Researcher: The target is the bacterial thiamine biosynthesis protein ThiS: MNAKTIGIILNGSEIHLKSNSLKELIDSLNLSEARFAVEINREIVPKSQIDNYTLNDKDEVEIVIAVGGG

The starting antibody Fv, numbered sequentially along each chain, is: VH: EVQLVQSGAEVKKPGASVKVSCKASGYTNNLYVIHWVRQAPGQGLEWIGGILTFIGRPYYRRKFQGRVTMTADTSTSTVYMELSSLRSEDTAVYYCARSDLTLSLRRGYFEYWGQGTLVTVSS VL: DVQVTQSPSSLSASVGDRVTITCRSSQSLTDSDGDNSLSWYLHKPGKAPQLLIYDASNRASGVPDRFSGSGSGTDFTLTISSLQPEDFATYYCLQSSYRPFTFGQGTKVEIK

Predicted starting complex, target first:
């Protein structure tokens, strides 16, 4: 098993991750049952693609919560 | 240098709501959780819930679900906790506390605490 | 919910005594990385709680050497090697492996 420690920019702040899996990041933030949107490097990642999305070092990740009526 | 400053004491009647603020300063990043913990007279510490401030995602202990709302205003670095339908047993000191996601997404220890806000519910 | 039970609920001790407080969790607190998400806090009336120990055994910054933590899985211990007058307080453990996060009921340490 290779260590997959990467550095990303999450909502404007640098964070280091033990995994390059976007799904694991979303799960660790407890967002699986929330309505949210994800952009990576200014490109939207549909929720259907999250399970298999591999993050790269220095990716700029932006997560927002979709609020009803908002 | 890191500080959490809470709003002042509140006196409320049963059935009312209270909104307590927690303003953070001295931080170099936005990746943290603000937790709320209370202590009623003669009782221990009780975790109420927390909010991932950078996205405004709250999570609540089931006991408080439906009565508590946590929000974050990132422009002012302030988190709010509102508790509605107050009862006398909600009389407590309410603390905000911080955990830092940049150290570990799995760590949930409370490194910094606000000074506490006494909320008194009396008829 | 994960239950966390402290023992004893209270104790009286003299300055210089070794004090031991235990915390037992209804489920293992060990995560997939081998870390135990159990922390210890000191709380005095009129003051905010103070973090003493995180991840079962790590002393927080500025915490005196007389405080130490140990244990893994379900059984954890806070030890004060030589009790000082400023150490009388109520001590709490917190499990943060499972939501909701739960505190132990507290251990009141009184100086004789």
């Amino acid at each position: 098993m290779n260590a997959k420690t990467i550095g990303i920019i999450l909502n404007g702040s640098e964070i280091h991750l033990k995994s390059n899996s976007l799904k694991e990041l979303i799960d660790s933030l407890n967002l699986s049952e929330a309505r949210f949107a994800v952009e990576i490097n200014r490109e939207i990642v549909p929720k259907s693609q999250i399970d298999n999305y591999t993050l790269n070092d220095k990716d700029e990740v932006e997560i927002v919560i979709a609020v009803g009526g908002g | 240098e890191v500080q959490l400053v809470q709003s002042g004491a509140e006196v409320k009647k049963p059935g009312a709501s209270v909104k307590v603020s927690c303003k953070a300063s001295g931080y170099t990043n936005n990746l943290y959780v603000i937790h709320w913990v209370r202590q009623a007279p003669g009782q221990g510490l009780e975790w109420i819930g927390g909010i991932l401030t950078f996205i405004g995602r709250p999570y609540y202990r089931r006991k408080f679900q439906g009565r508590v709302t946590m929000t974050a205003d990132t422009s002012t670095s302030t988190v709010y906790m509102e508790l509605s339908s107050l009862r006398s047993e909600d009389t407590a000191v309410y603390y905000c506390a911080r955990s830092d996601l940049t150290l570990s997404l799995r760590r949930g220890y409370f490194e910094y605490w606000g000074q506490g806000t006494l909320v008194t519910v009396s008829s | 919910d994960v239950q966390v039970t402290q023992s004893p609920s209270s104790l009286s001790a003299s300055v210089g005594d070794r004090v031991t407080i235990t915390c037992r969790s209804s489920q293992s607190l060990t995560d997939s990385d081998g870390d135990n998400s159990l922390s210890w806090y000191l709380h005095k009336p009129g003051k905010a709680p103070q973090l003493l120990i995180y991840d079962a055994s790590n002393r927080a910054s500025g915490v005196p050497d007389r405080f130490s933590g140990s244990g893994s899985g379900t059984d954890f211990t806070l030890t004060i090697s030589s009790l000082q007058p400023e150490d009388f307080a109520t001590y709490y453990c917190l499990q943060s492996s499972y939501r909701p996060f739960t505190f132990g009921q507290g251990t009141k340490v009184e100086i004789k």

Modeller: All structures and outcomes here are predicted rather than measured, and real binding may differ.

Researcher: Up, down, or flat: predicted binding after heavy-chain N29F?

Modeller: Down. Heavy-chain Asn29 only grazes target Ser13, and with phenylalanine there, the antibody has no reliable placement on the target. That faint contact hardly explains the loss, though a bulky ring might disturb the CDR-H1 loop.

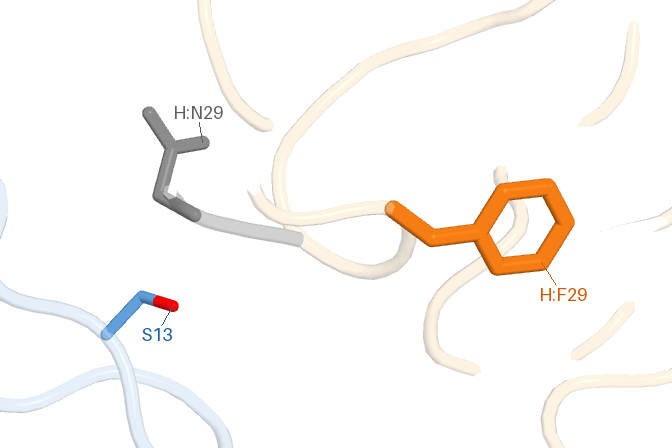
Heavy-chain N29F near target Ser13, overlaid on the earlier design's pose, with the old side chain gray, the new one orange and the target blue. Throughout, dashed lines are the polar contacts of just the one model drawn; the discussion ignores those that don't recur across predictions.

Researcher: Answer with up, down, or flat: how does heavy-chain L52Y with F54L affect predicted binding?

Modeller: Down. In the baseline's CDR-H2, Leu52 rests against target Leu29, and Phe54 covers target Leu10, Asn11 and Leu29. The variant's binding position is uncertain. Moving the aromatic ring may spoil the fit to this largely hydrophobic patch, but neither edit can be blamed alone.

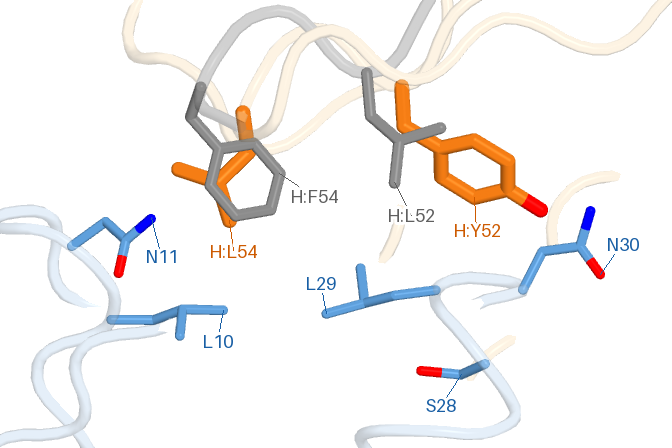
Heavy-chain L52Y and F54L with target Leu10, Asn11, Ser28, Leu29 and Asn30.

Researcher: Does heavy-chain F54R with L101I make the association less stable?

Modeller: Yes, it is predicted to become less stable, and no convincing bound arrangement emerges. Leu101 in CDR-H3 only brushes target Ile15 and Leu29, whereas heavy-chain Phe54 is well packed. Putting charged arginine against the target's leucines is a plausible cost, though the trial does not separate the edits.

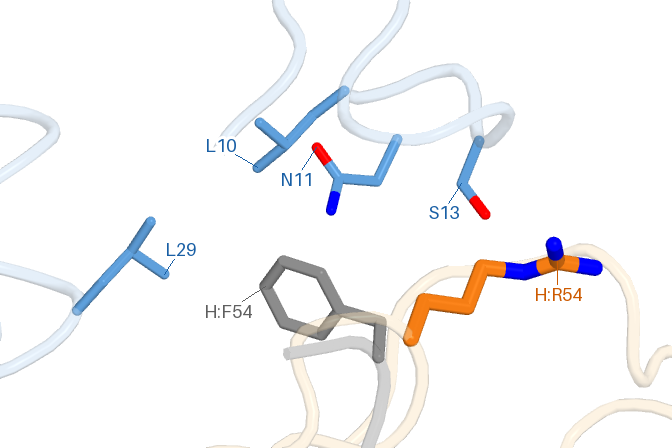
Heavy-chain F54R with target Leu10, Asn11, Ser13 and Leu29.

Researcher: What verdict would you give heavy-chain N29T with L31T?

Modeller: Unfavourable; expected binding goes down, again without a dependable pose. Heavy-chain Asn29 is peripheral, but heavy-chain Leu31 lies against target Leu10, Ser13 and Ile15. Shorter, more polar threonine may cover those strand residues poorly, although either edit could contribute. The starting design remains the baseline.

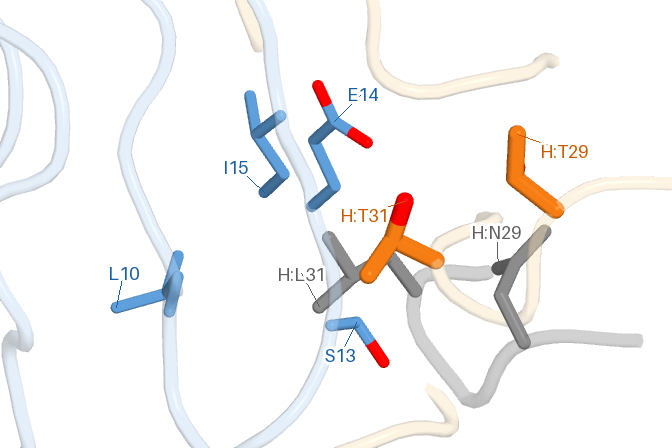
Heavy-chain N29T and L31T with target Leu10, Ser13, Glu14 and Ile15.

Researcher: Up, down, or flat: binding after heavy-chain R57Y with light-chain R99L?

Modeller: Up, by prediction. In CDR-H2, Arg57 hydrogen-bonds to the backbone of target Asn30 and leans on target Leu31. Tyrosine gives up that bond but covers target Leu31, Ala34 and Ile65, a nonpolar surface that probably suits a ring better than a charge. In CDR-L3, Leu99 meets target Asn30 as arginine does.

Elsewhere, heavy-chain Tyr59 gains a hydrogen bond to the backbone of target Leu29 and contact with target Asn30, while heavy-chain Asn30 loses its side-chain hydrogen bonds to target Asn11 and Ser13. The credit belongs to the pair, and both edits enter the baseline.

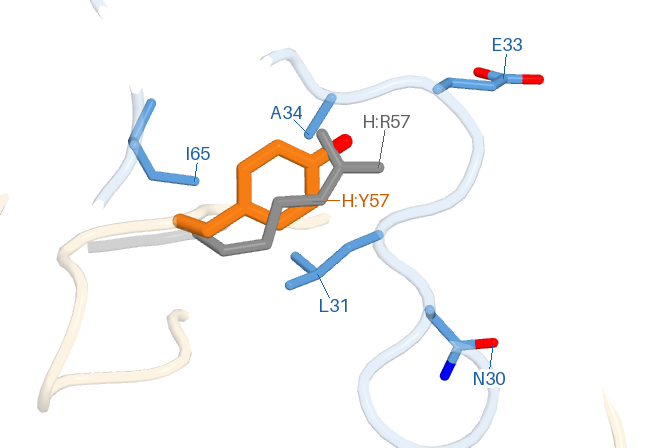
Heavy-chain R57Y with target Asn30, Leu31, Glu33, Ala34 and Ile65.

Researcher: How does heavy-chain L103N with E111D affect modelled binding: up, down, or flat?

Modeller: Flat. In CDR-H3, Leu103 lies against target His16, while asparagine finds no lasting partner. Neither acidic residue at heavy-chain 111 engages the target steadily. Heavy-chain Leu52 picks up target Leu31, and heavy-chain Tyr59 loses its hydrogen bond, so the changes may cancel. The baseline stays.

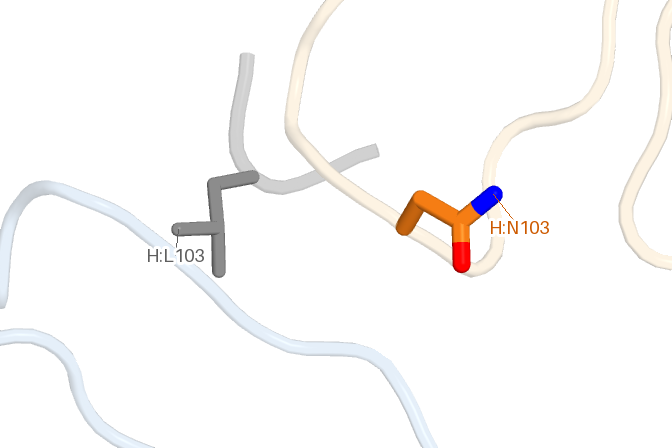
Heavy-chain L103N, with the old binder overlaid on the new pose and no target residue near enough to draw.

Researcher: Does heavy-chain Y57I with L105M make the association less stable?

Modeller: Yes, far less stable in the prediction. Heavy-chain Ile57 reaches the same residues as tyrosine, and Met105 in CDR-H3 adds target Leu17 and Leu29 to leucine's partners, Ile15, Leu25 and Ser28. However, heavy-chain Phe54 loses target Leu29, heavy-chain Ile55 loses target Ile65, and heavy-chain Tyr59 loses its hydrogen bond. The new shapes may unsettle their neighbours, so a longer reach need not mean a better fit. Neither edit is kept.

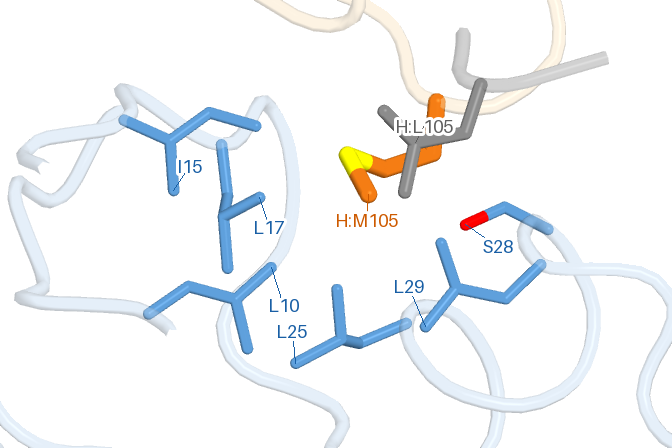
Heavy-chain L105M with target Leu10, Ile15, Leu17, Leu25, Ser28 and Leu29.

Researcher: What is your verdict on heavy-chain L103N alone?

Modeller: Favourable; predicted binding goes up. The contact with target His16 disappears and nothing replaces it, so contacts do not explain the gain. A polar residue may simply suit this loop position. The flat result alongside heavy-chain E111D suggests that aspartate offsets the benefit. L103N joins the baseline.

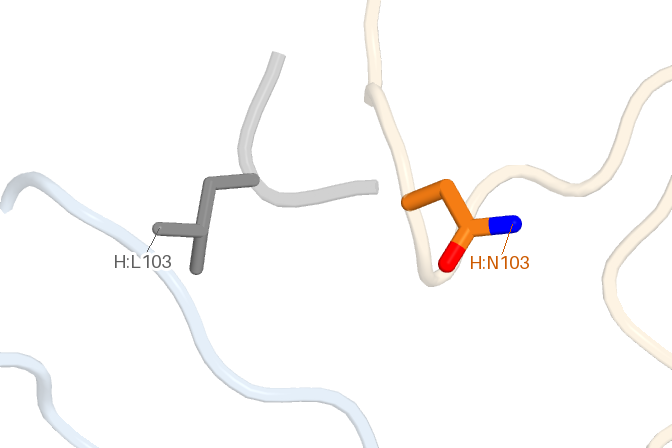
Heavy-chain L103N, with the earlier binder superimposed on the new pose and no target residue within drawing range.

Researcher: Up, down, or flat: computed binding after heavy-chain L101M with T102I?

Modeller: Down. In CDR-H3, residue 101 skims target Ile15 and Leu29 either way, while residue 102 shifts its faint contacts from target Glu14 and Ile15 to Ile15 and His16. Neither replacement achieves close packing, and these small differences leave the loss unexplained. Both edits are dropped.

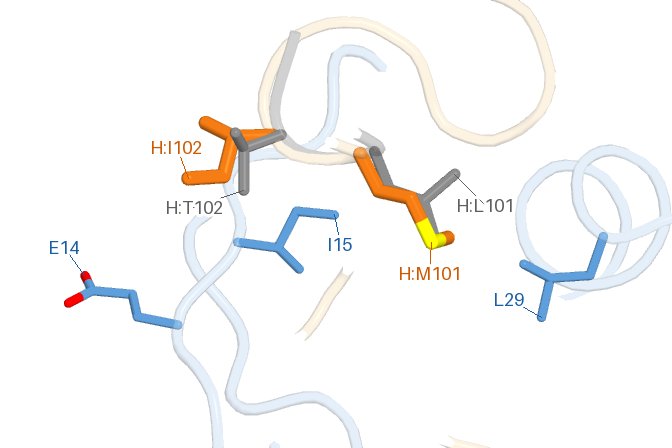
Heavy-chain L101M and T102I with target Glu14, Ile15 and Leu29.

Researcher: Answer with up, down, or flat: how does light-chain Y98F affect binding?

Modeller: Flat, as modelled. Neither ring at this CDR-L3 position holds a steady contact with the target, so the tyrosine hydroxyl appears to matter little. The baseline keeps tyrosine.

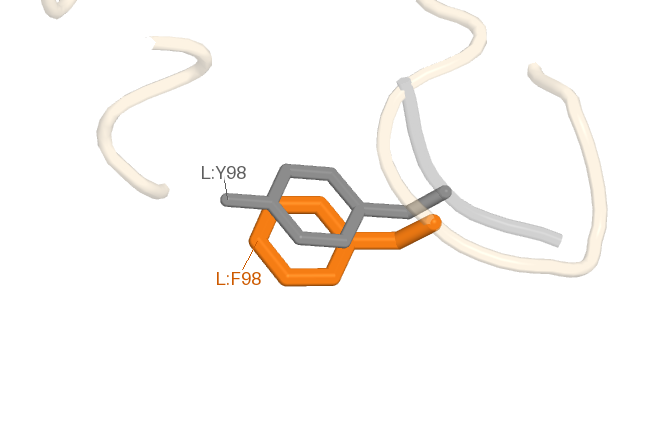
Light-chain Y98F, with no target residue close enough to show.

Researcher: Does heavy-chain S104N with L105P make the association less stable?

Modeller: No, it is predicted to become more stable. Heavy-chain Ser104 has no steady partner, whereas asparagine lightly touches target His16 and Lys18. Heavy-chain Pro105 keeps the contacts leucine has in this baseline: target Ile15, Leu17, Leu25 and Ser28.

Nearby, heavy-chain Thr102 gains a backbone-to-backbone hydrogen bond with target His16, and heavy-chain Arg106 gains a salt bridge to target Glu24. Heavy-chain Leu52 also reaches target Leu31. Proline restricts backbone motion and may hold CDR-H3 in a suitable shape, though asparagine could contribute too. Both edits are carried forward.

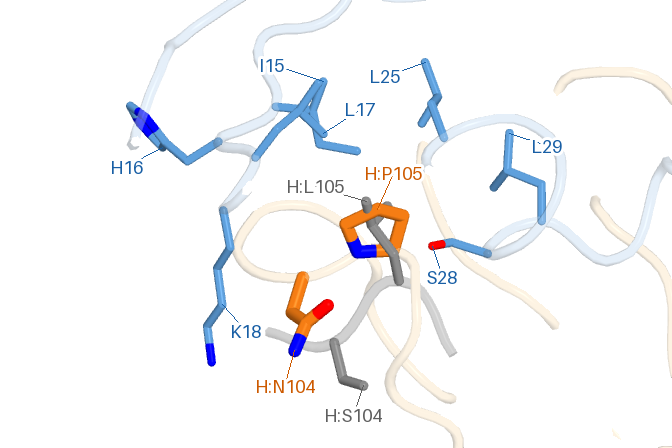
Heavy-chain S104N and L105P with target Ile15, His16, Leu17, Lys18, Leu25 and Ser28.

Researcher: What verdict would you give heavy-chain N29S with I55L?

Modeller: Neutral; expected binding is flat. Serine in CDR-H1 grazes target Ser13 as asparagine does, and leucine in CDR-H2 retains isoleucine's contacts with target Leu31, Ile63 and Ile65. Heavy-chain Leu52 and Phe54 lose target Leu31 and Leu29 respectively, at little apparent cost. The baseline is unchanged.

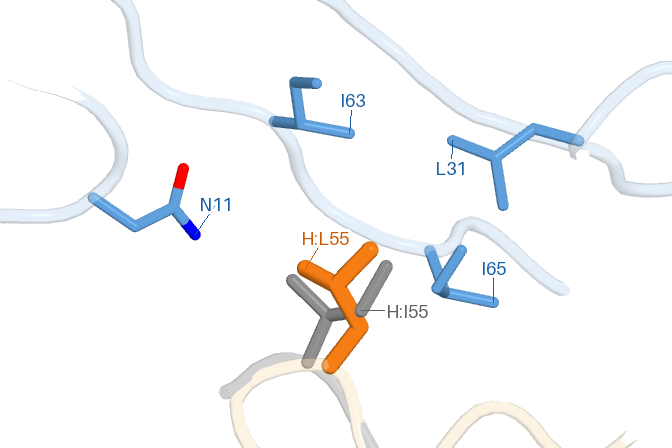
Heavy-chain I55L with target Asn11, Leu31, Ile63 and Ile65.

Researcher: Up, down, or flat: predicted binding after heavy-chain I55L with G108H?

Modeller: Flat. Leucine again covers the same hydrophobic patch. Gly108 in CDR-H3 has no lasting contact, and histidine only just reaches target Ser28 and Asn30, seemingly adding little. Heavy-chain Phe54 parts from target Leu29, and heavy-chain Pro105 from target Leu25. Neither edit is adopted.

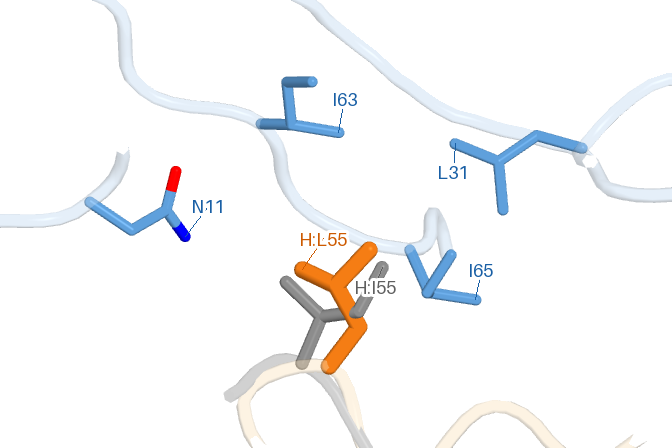
Heavy-chain I55L beside target Asn11, Leu31, Ile63 and Ile65.

Researcher: Does heavy-chain R106Y leave modelled binding up, down, or flat?

Modeller: Down. Heavy-chain Arg106 pairs with target Glu24 and both hydrogen-bonds to and rests against target Ser28. Tyrosine contacts those helix residues and target Lys18, but cannot supply the positive charge, which probably matters here. Heavy-chain Pro105 also loses target Leu25 and Ser28, and heavy-chain Leu52 loses target Leu31. A new salt bridge from light-chain Asp31 to target Lys18 does not compensate, so arginine stays.

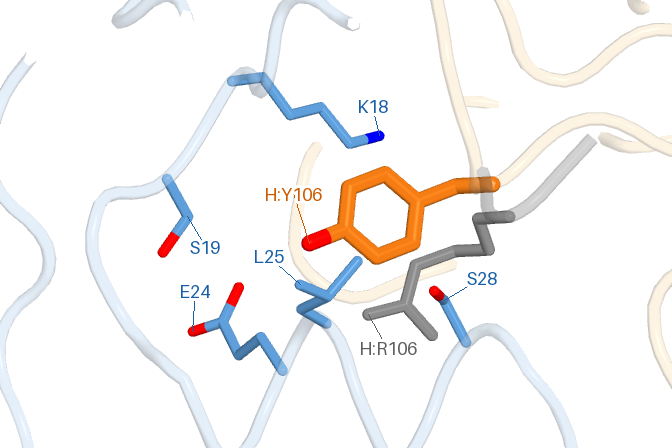
Heavy-chain R106Y with target Lys18, Ser19, Glu24, Leu25 and Ser28.

Researcher: Does heavy-chain I55L alone make the association less stable?

Modeller: No, predicted stability is about the same. Both isomers sit against target Leu31, Ile63 and Ile65, although heavy-chain Leu52 loses target Leu31. The patch appears to accept either branching pattern, and the baseline keeps isoleucine.

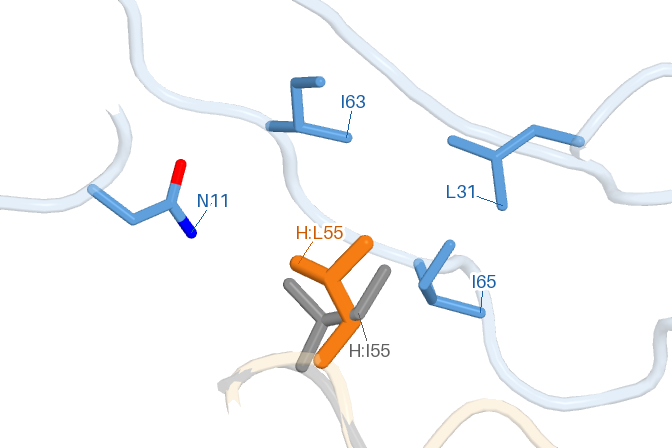
Heavy-chain I55L among target Asn11, Leu31, Ile63 and Ile65.

Researcher: Which design comes out best overall?

Modeller: The one carrying heavy-chain R57Y, L103N, S104N and L105P with light-chain R99L. Its predicted binding is far better than the starting design's, with moderate confidence in the interface. Its sequence is: VH: EVQLVQSGAEVKKPGASVKVSCKASGYTNNLYVIHWVRQAPGQGLEWIGGILTFIGYPYYRRKFQGRVTMTADTSTSTVYMELSSLRSEDTAVYYCARSDLTNNPRRGYFEYWGQGTLVTVSS VL: DVQVTQSPSSLSASVGDRVTITCRSSQSLTDSDGDNSLSWYLHKPGKAPQLLIYDASNRASGVPDRFSGSGSGTDFTLTISSLQPEDFATYYCLQSSYLPFTFGQGTKVEIK

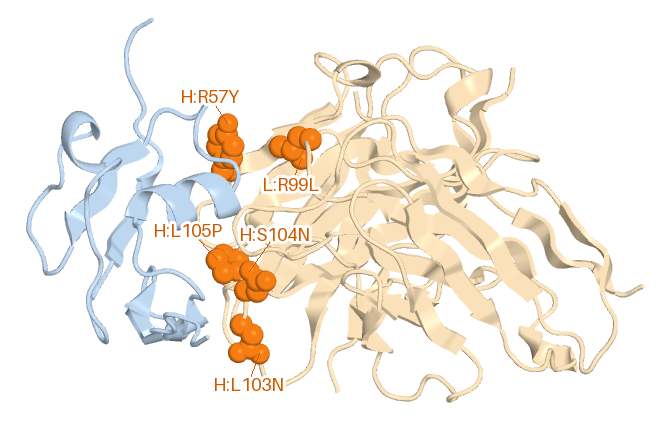
The final complex, with the target pale blue, the binder pale orange and side chains that differ from the start as orange spheres.

Researcher: What does this target want from a binder?

Modeller: The predictions favour well-fitted hydrophobic coverage, mainly from the heavy chain. Its Leu31 covers target Leu10 and Ile15, while its Leu52 and aromatic Phe54 meet target Leu29. Heavy-chain 55, as isoleucine or leucine, joins heavy-chain Tyr57 over target Leu31 and Ile65. Light-chain Leu99 rests on target Asn30, and compact heavy-chain Pro105 sits between the target's strand and helix. These last three binder residues arrive in paired edits, so their individual value is uncertain.

Around that core, the favoured design has complementary polar groups: positive heavy-chain Arg106 at target Glu24, negative light-chain Asp35 at target Lys18, and the heavy-chain Thr102 backbone at target His16. Asparagine is preferred over leucine at heavy-chain 103.

On the heavy chain, the predictions argue against phenylalanine at 29, tyrosine at 106, and the tested pairs that replace Leu31, Phe54, or Leu101 and Thr102. Above all, they disfavour Y57I with L105M, where the edited residues keep their contacts while their neighbours lose some of theirs.